# Shaping a nanobody against a DUF7662 domain

A tryptophan sits in a helix at one side of this binding site, amid acidic residues and beside strands carrying small hydrophobic side chains. The target is a DUF7662 domain-containing protein from Alphaproteobacteria, and the binder is a nanobody. The structures here are models, so read every effect on binding as a prediction.

Target: MSAPRYARLRAYLAGLEGDPATLTFETIEEIVGGELPEAARADEDWWSNEPGQIVRRQTEGWLDAGYIVADVDLERGVARFVED

Starting nanobody: QVQLVETGGGLVQAGGSLRLSCVASGGTLDTYIVGWFRQAPGKERDFVAGIVLRSGSTYYQDSVKGRFTISRDNAKNTVYLQMNSLKPEDTAVYYCKAVDRGRGSLLSTGGVWGRGTLVTVSS

Computed backbone of the complex, before any changes:
């Protein structure tokens, strides 16, 4: 990960000690210190937990904290993180 | 292919309890998120509760938190919904859904649904 912003999300989730978190996109932007990319707001696959053939830098923000995205609601701009 | 069957629905008085079961067959659910949804007549299907089967982590819609408990028995390939302090507004057909957590989330269009089981809460 070349962007420290997702390290901030990782630290936030690690601080929850396993508790689930339902976060608006606005709150996630406050945590990471910047705007989410357009893909995060338009494409639910951006939030995918699957590593696939390409490592996704944003997944380090939750997978490395031991979390997964359980839900994303693009219309309401909300993502739910739960411990894996 | 994984298939899901719900059981345990029925008629119960307000304030009562029911336990629903979602039994999976045709595969294991260890990489899955499983959730319960409900649909009252004429309404959209709503999320109720979810569980990550690998970790056992659970989460709930606010309106059922403290009254409903989702749990698992991995040896029986079964997910449960214990519903306590039931209210007439809990009346709905309850569905379980399973999705592989690497490929989607409970709100995605993919995944596998059960057939549903009717819960009726009388006043």
């Amino acid at each position: 990960m070349s962007a420290p912003r997702y390290a901030r999300l990782r630290a936030y989730l690690a601080g929850l000690e396993g508790d689930p978190a339902t976060l608006t996109f606005e709150t996630i932007e406050e945590i990471v210190g910047g705007e989410l990319p357009e893909a995060a707001r338009a494409d639910e696959d951006w939030w995918s937990n699957e590593p696939g053939q390409i490592v996704r830098r944003q997944t380090e923000g939750w997978l490395d904290a031991g979390y997964i995205v359980a839900d994303v609601d693009l219309e309401r701009g909300v993502a739910r993180f739960v411990e894996d | 292919q994984v298939q899901l069957v719900e059981t345990g629905g029925g008629l119960v008085q307000a304030g009562g309890s029911l336990r629903l079961s979602c039994v999976a067959s045709g595969g294991t659910l260890d990489t899955y998120i499983v959730g319960w949804f409900r649909q009252a007549p004429g309404k959209e299907r709503d999320f109720v509760a979810g569980i990550v089967l690998r970790s056992g982590s659970t989460y709930y819609q606010d309106s059922v938190k403290g009254r409903f408990t989702i749990s698992r028995d991995n040896a029986k390939n079964t997910v449960y919904l214990q519903m306590n302090s039931l209210k007439p507004e809990d009346t709905a057909v309850y569905y379980c859904k399973a999705v592989d957590r690497g490929r989607g989330s409970l709100l995605s269009t993919g995944g596998v649904w059960g057939r549903g089981t009717l819960v009726t809460v009388s006043s």

Numbering is sequential along each chain, with no antibody scheme. Each round modifies the running best, initially the starting nanobody. Changed residues belong to the binder, and those they touch belong to the target.

## 1. S55Y

S55, in CDR2, hydrogen-bonds to the E83 backbone and rests against D84. Is S55Y predicted to enhance affinity, reduce it or leave it alone?

Result: Reduce it, by a lot. The model cannot place this variant reliably. Tyrosine is probably too big for serine's close approach.

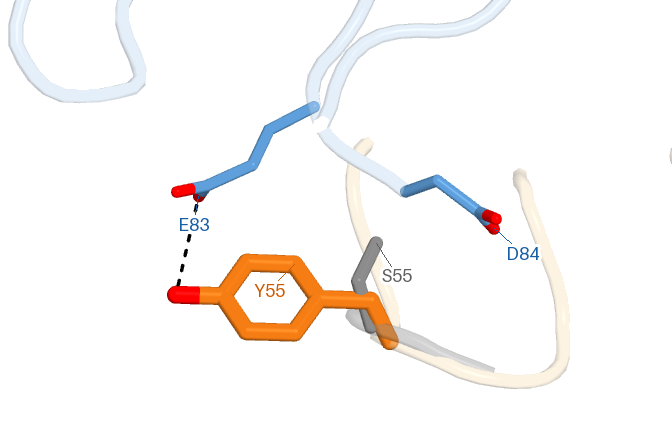
S55Y beside target E83 and D84, with the old side chain gray, the new one orange and the target's residues blue. Only one of the repeated predictions is pictured each time, with dashes for its possible hydrogen bonds; some don't hold up in repeat predictions, and the text doesn't count them.

## 2. R101H

R101, in CDR3, touches I68, salt-bridges to D84 and bonds to N49 through its backbone. Should we expect R101H to raise or lower affinity?

Result: Neither is expected. Histidine keeps the I68 and N49 contacts but loses D84, so that salt bridge looks dispensable.

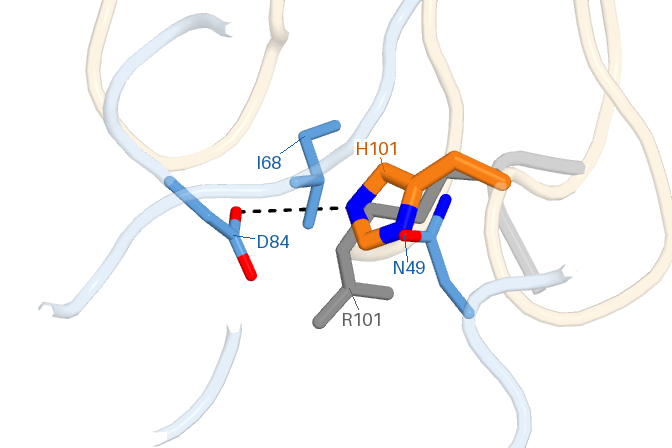
R101H with target N49, I68 and D84.

## 3. V52K

V52, in CDR2, nestles against I68, V82 and D84. Should V52K bind worse than the running best?

Result: Yes, far worse in the prediction. No dependable pose emerges. A long, charged lysine likely fits poorly against the greasy I68 and V82.

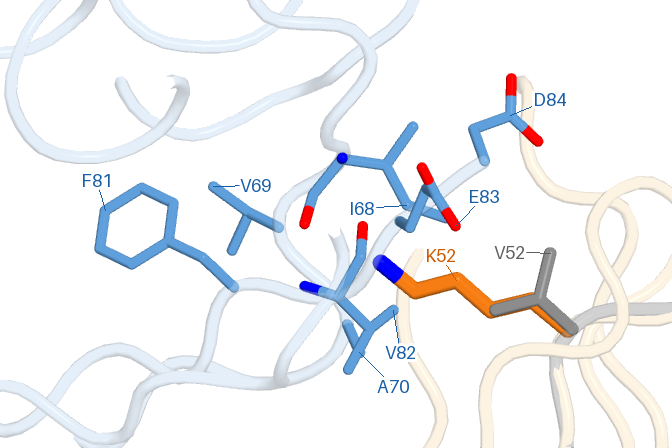
V52K laid onto the earlier design's pose, near target I68, V82 and D84.

## 4. R101N

R101 contacts N49, I68 and D84. How would you classify R101N: enhancing, reducing or neutral?

Result: Predicted to be reducing. The pose becomes uncertain. Since histidine is tolerated, asparagine may simply offer too little surface to cover I68.

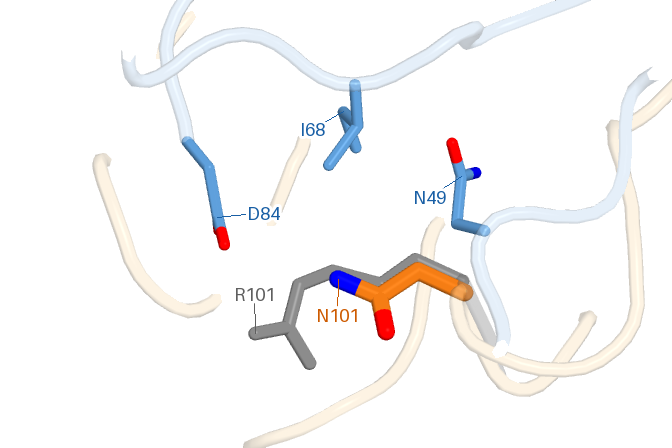
R101N with target N49, I68 and D84.

## 5. Y59A

Y59, in CDR2, lies across A70, R80 and V82. Is Y59A expected to strengthen or weaken binding?

Result: To weaken it greatly, as modelled. The binder has no trustworthy placement, plausibly because a methyl group leaves this patch uncovered.

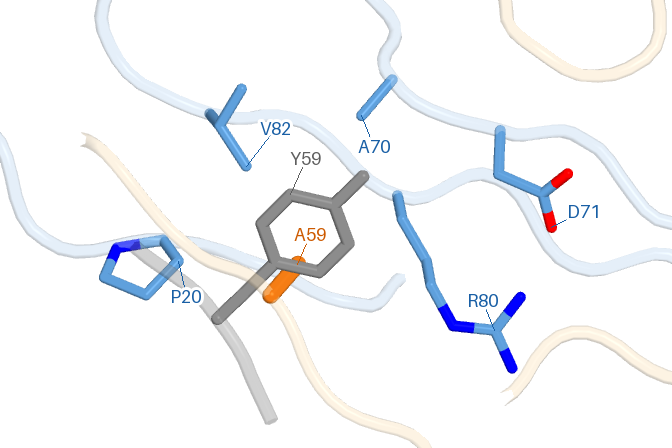
Y59A with target A70, R80 and V82.

## 6. L106V

L106, in CDR3, makes a backbone-to-backbone hydrogen bond with A70. Would L106V bind worse than the running best?

Result: No, it is predicted to bind about equally. Valine keeps the bond, which needs no particular side chain, and also touches D71.

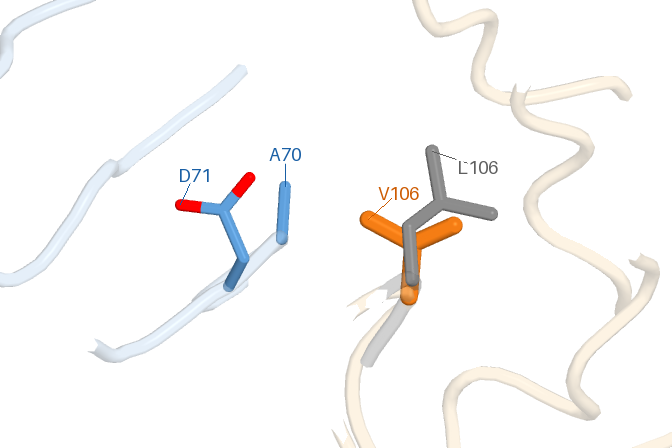
L106V with target A70 and D71.

## 7. V52T and L107V

V52 touches I68, V82 and D84, while L107, in CDR3, leans on D71 and D73. Is the pair V52T and L107V enhancing, reducing or neutral?

Result: Computed to be reducing. The pose is unresolved. Added polarity at 52 or shorter reach at 107 could be responsible, and the pair does not separate them.

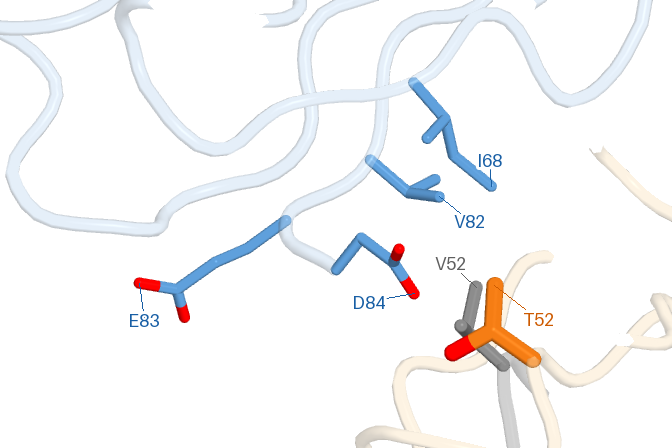
V52T with target I68, V82, E83 and D84.

## 8. S108Y

S108, in CDR3, only grazes E44. Should S108Y push affinity up or down?

Result: Neither, by prediction. Tyrosine settles against E44 and the binder's S105 gains a bond to the V72 backbone, with no evident benefit. The starting design remains the running best.

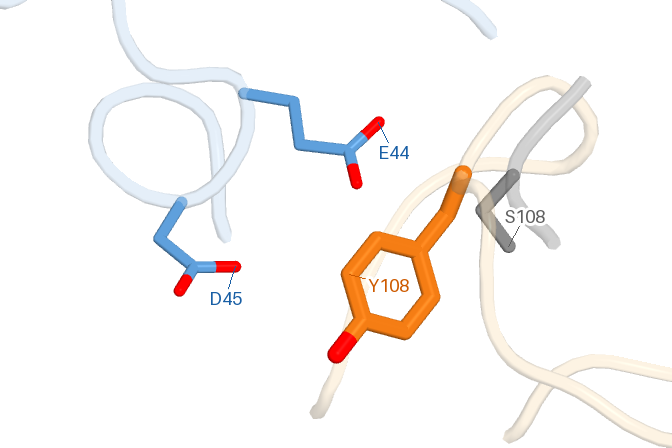
S108Y with target E44 and D45.

## 9. S105Y

S105, in CDR3, touches D71. Should S105Y bind worse than the running best?

Result: No, it is predicted to bind better, and it is carried forward. Tyrosine hydrogen-bonds to the backbones of E44, W47 and S48 and contacts W47 and V69 through V72. Bridging helix and strand probably outweighs losses elsewhere, including the bond from the binder's L106 to A70.

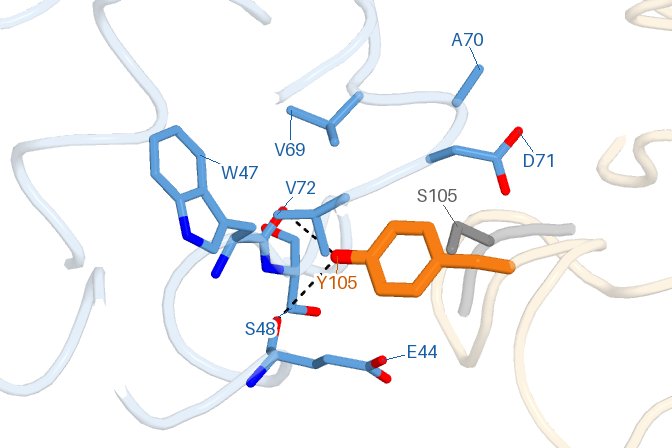
S105Y among target E44, W47, S48 and V69 through V72.

## 10. S57F

S57, in CDR2, hydrogen-bonds to the E83 backbone. Is S57F best called enhancing, reducing or neutral?

Result: Strongly reducing, in the model. Phenylalanine reaches P20 and V82 but cannot make that bond. The binder's V52 and Y59 both lose V82, suggesting that the ring displaces its neighbours.

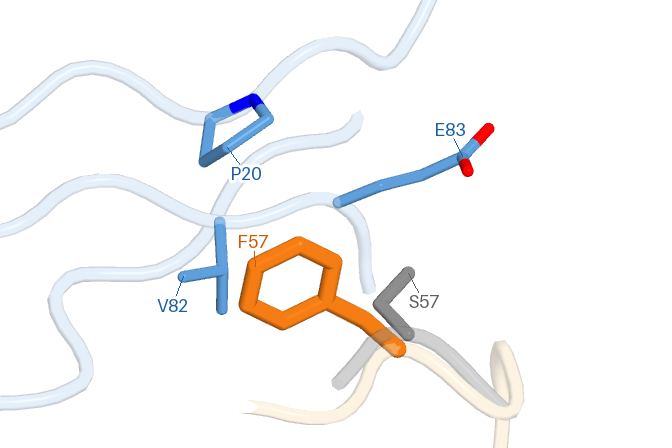
S57F with target P20, V82 and E83.

## 11. R103K

R103, in CDR3, now only brushes E50. Do we expect R103K to help or hurt affinity?

Result: The expectation is neither. Lysine finds no lasting partner, and there was probably little to lose.

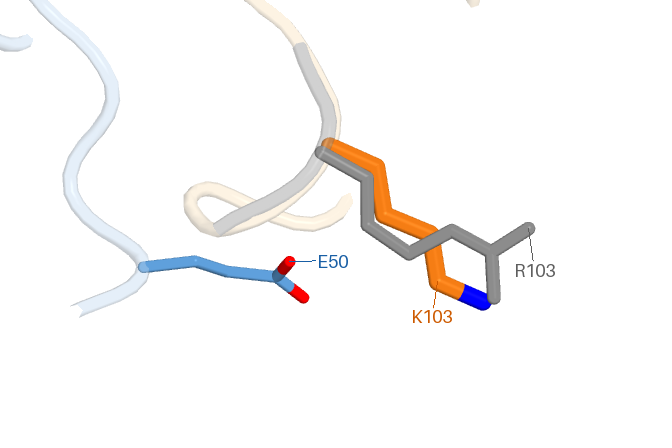
R103K near target E50.

## 12. Y59W

Y59 covers A70, R80 and V82, and now hydrogen-bonds to D71. Would Y59W bind worse than the running best?

Result: No, predicted binding is about the same. Tryptophan covers the same patch without the D71 bond, so a broad ring seems sufficient here.

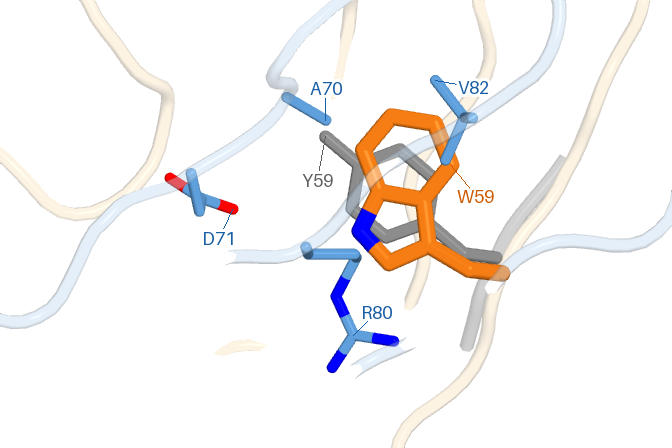
Y59W with target A70, D71, R80 and V82.

## 13. Y59N

Y59 spans A70, D71, R80 and V82. Where does Y59N fall: enhancing, reducing or neutral?

Result: Predicted to be reducing. Asparagine touches only R80, and the binder's V52 slips off V82. Lost hydrophobic coverage is the likely cost.

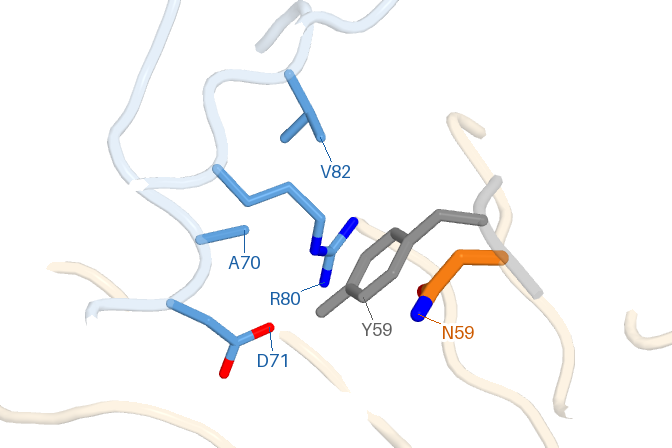
Y59N with target A70, D71, R80 and V82.

## 14. S55L

S55 bonds to the E83 backbone and touches D84. Is S55L expected to raise or lower affinity?

Result: Expected to lower it. Leucine meets both residues but loses the hydrogen bond. Together with tyrosine's outcome, this suggests a need for something small and polar.

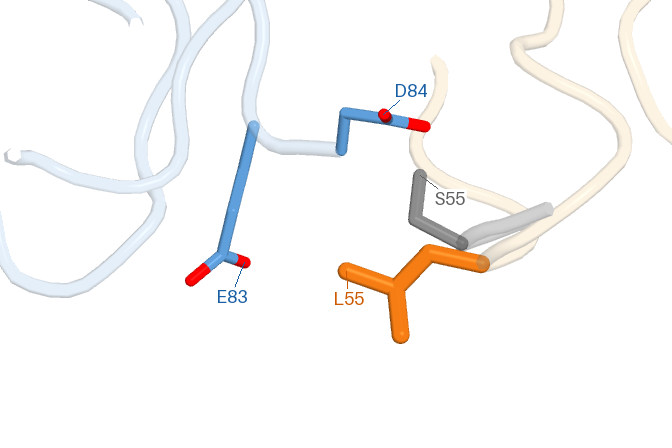
S55L with target E83 and D84.

## 15. Y105H

Y105 bonds to the E44, W47 and S48 backbones and lies along V69 through V72. Should Y105H bind worse than the running best?

Result: No, the prediction improves, and H105 is carried forward. Histidine touches D71 and V72 and bonds to the V72 backbone. The binder's L106 regains its A70 bond and its R54 again salt-bridges to D84. Perhaps the smaller ring lets the binder seat more comfortably.

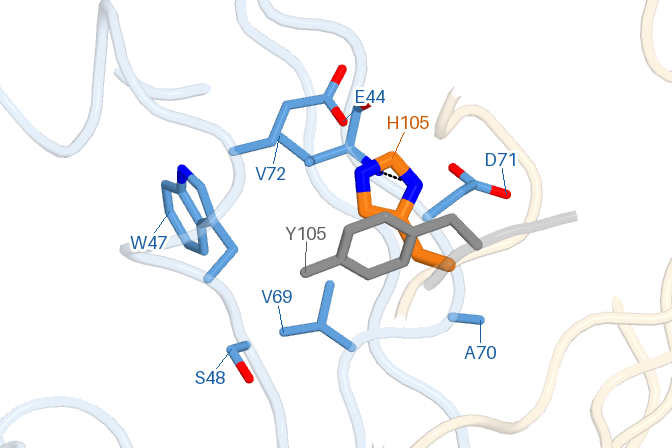
Y105H among target E44, W47, S48 and V69 through V72.

## 16. Y59T

Y59 now touches P20, A70, R80 and V82 and bonds to D71. Would you label Y59T enhancing, reducing or neutral?

Result: Reducing, as computed. Threonine keeps only R80 and V82. The binder's framework gains contacts, F47 with D71 and Y60 with R80, but these apparently fail to replace the ring.

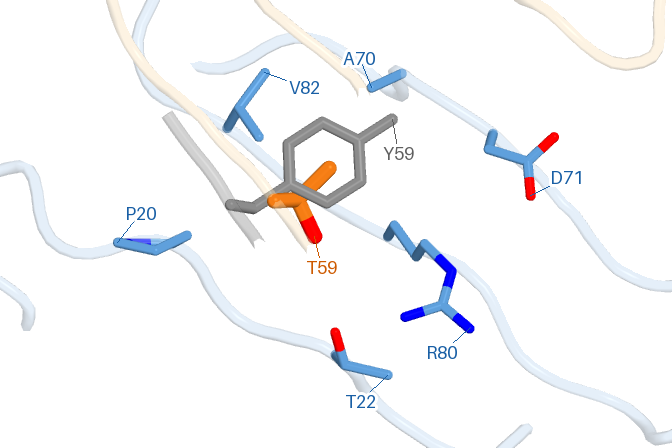
Y59T with target P20, A70, D71, R80 and V82.

## 17. L106F

L106 shares a backbone hydrogen bond with A70. Should we expect L106F to tighten or loosen binding?

Result: It is expected to loosen it sharply. Phenylalanine touches V69 and D71, but the A70 bond goes, and the binder's H105 loses D71. Its bulk probably shifts the loop.

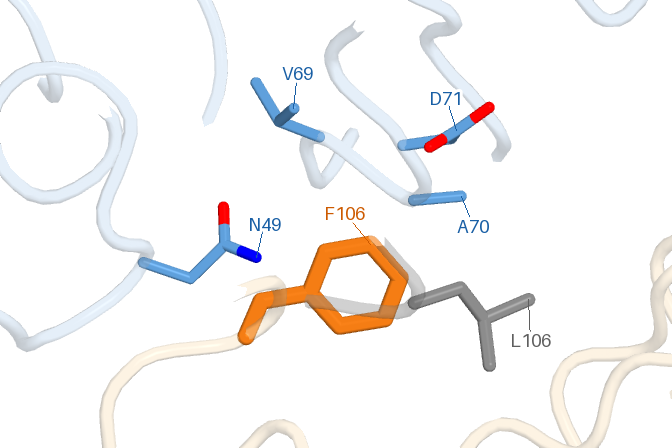
L106F, with the old binder laid onto the new pose, near target N49, V69, A70 and D71.

## 18. R101G and H105Q

R101 contacts N49, I68 and D84, while H105 touches D71 and V72. Would R101G with H105Q bind worse than the running best?

Result: Yes, much worse by prediction. Glycine keeps only the backbone bond to N49. Glutamine bonds to the W47 backbone and touches V69 through D71. Uncovering I68 or losing the ring could each contribute, but neither is tested alone.

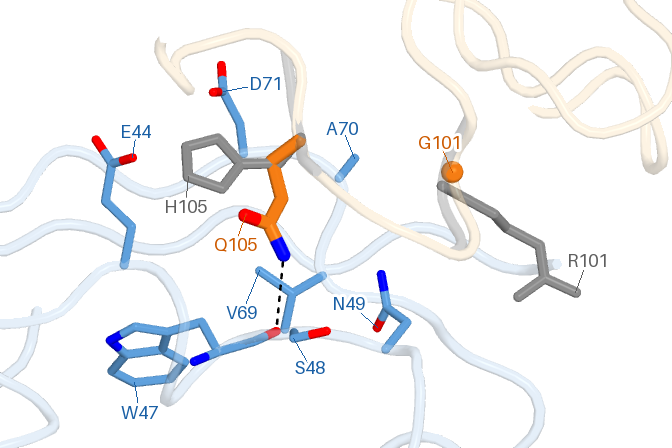
R101G and H105Q with target W47, N49, I68 and V69 through D71.

## 19. Y59T and L107G

Y59 touches P20, A70, D71, R80 and V82, and L107 lies against D71, V72 and D73. Are Y59T and L107G together enhancing, reducing or neutral?

Result: Predicted to be enhancing, and both are kept. T59 touches R80 and V82, and the G107 backbone bonds to D71. The framework contacts from round 16 return, joined by a salt bridge from the binder's D46 to R76.

Y59T alone hurts this same design, so L107G makes the difference in its company, perhaps by letting the loop and framework draw closer. L107G is untested alone.

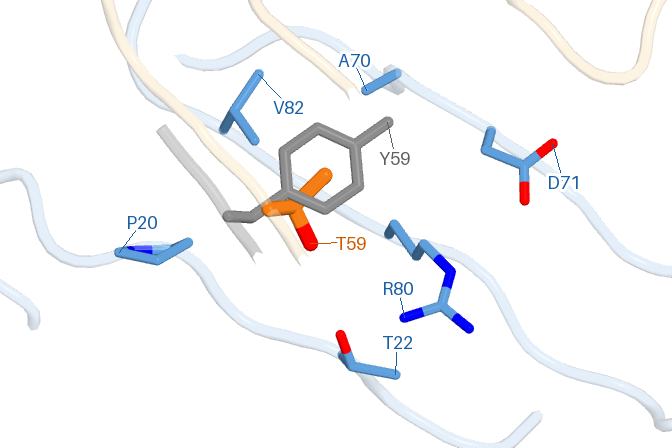
Y59T with target P20, A70, D71, R80 and V82.

## The final design

The best design overall carries Y59T, S105H and L107G. It is predicted to bind far better than the start, with a confidently modelled interface.

Final nanobody: QVQLVETGGGLVQAGGSLRLSCVASGGTLDTYIVGWFRQAPGKERDFVAGIVLRSGSTTYQDSVKGRFTISRDNAKNTVYLQMNSLKPEDTAVYYCKAVDRGRGHLGSTGGVWGRGTLVTVSS

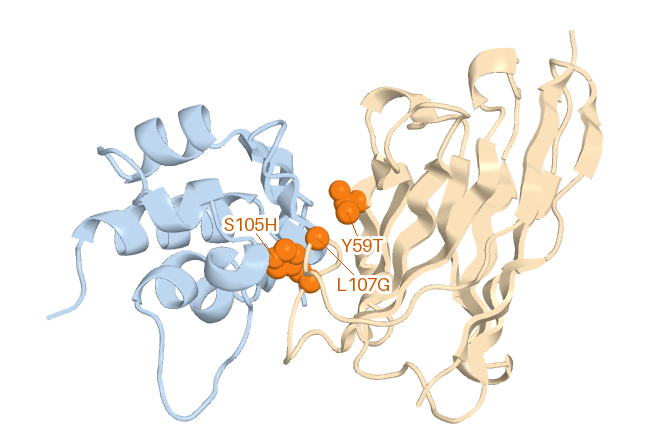
The final complex, with the target pale blue, the binder pale orange and side chains that differ from the start as orange spheres.

## What this target wants

The predictions favor a ring at binder position 105, preferably histidine, between the target's W47 and its V69 to V72 strand. The backbones of binder 106 and 107 bond to that strand at A70 and D71. Leucine or valine suits 106, while phenylalanine is best avoided.

In CDR2, they favor small serines at 55 and 57 to bond with the target's E83 backbone, and valine at 52 against its I68. Avoid bulk at those serines and lysine at 52. Binder 101 also covers I68, where arginine or histidine fares better than asparagine.

Binder 59, facing the target's R80 and V82, prefers an aromatic ring while 107 is leucine. Shrinking it alone is disfavored, yet threonine paired with glycine at 107 gives the best predicted binding of all.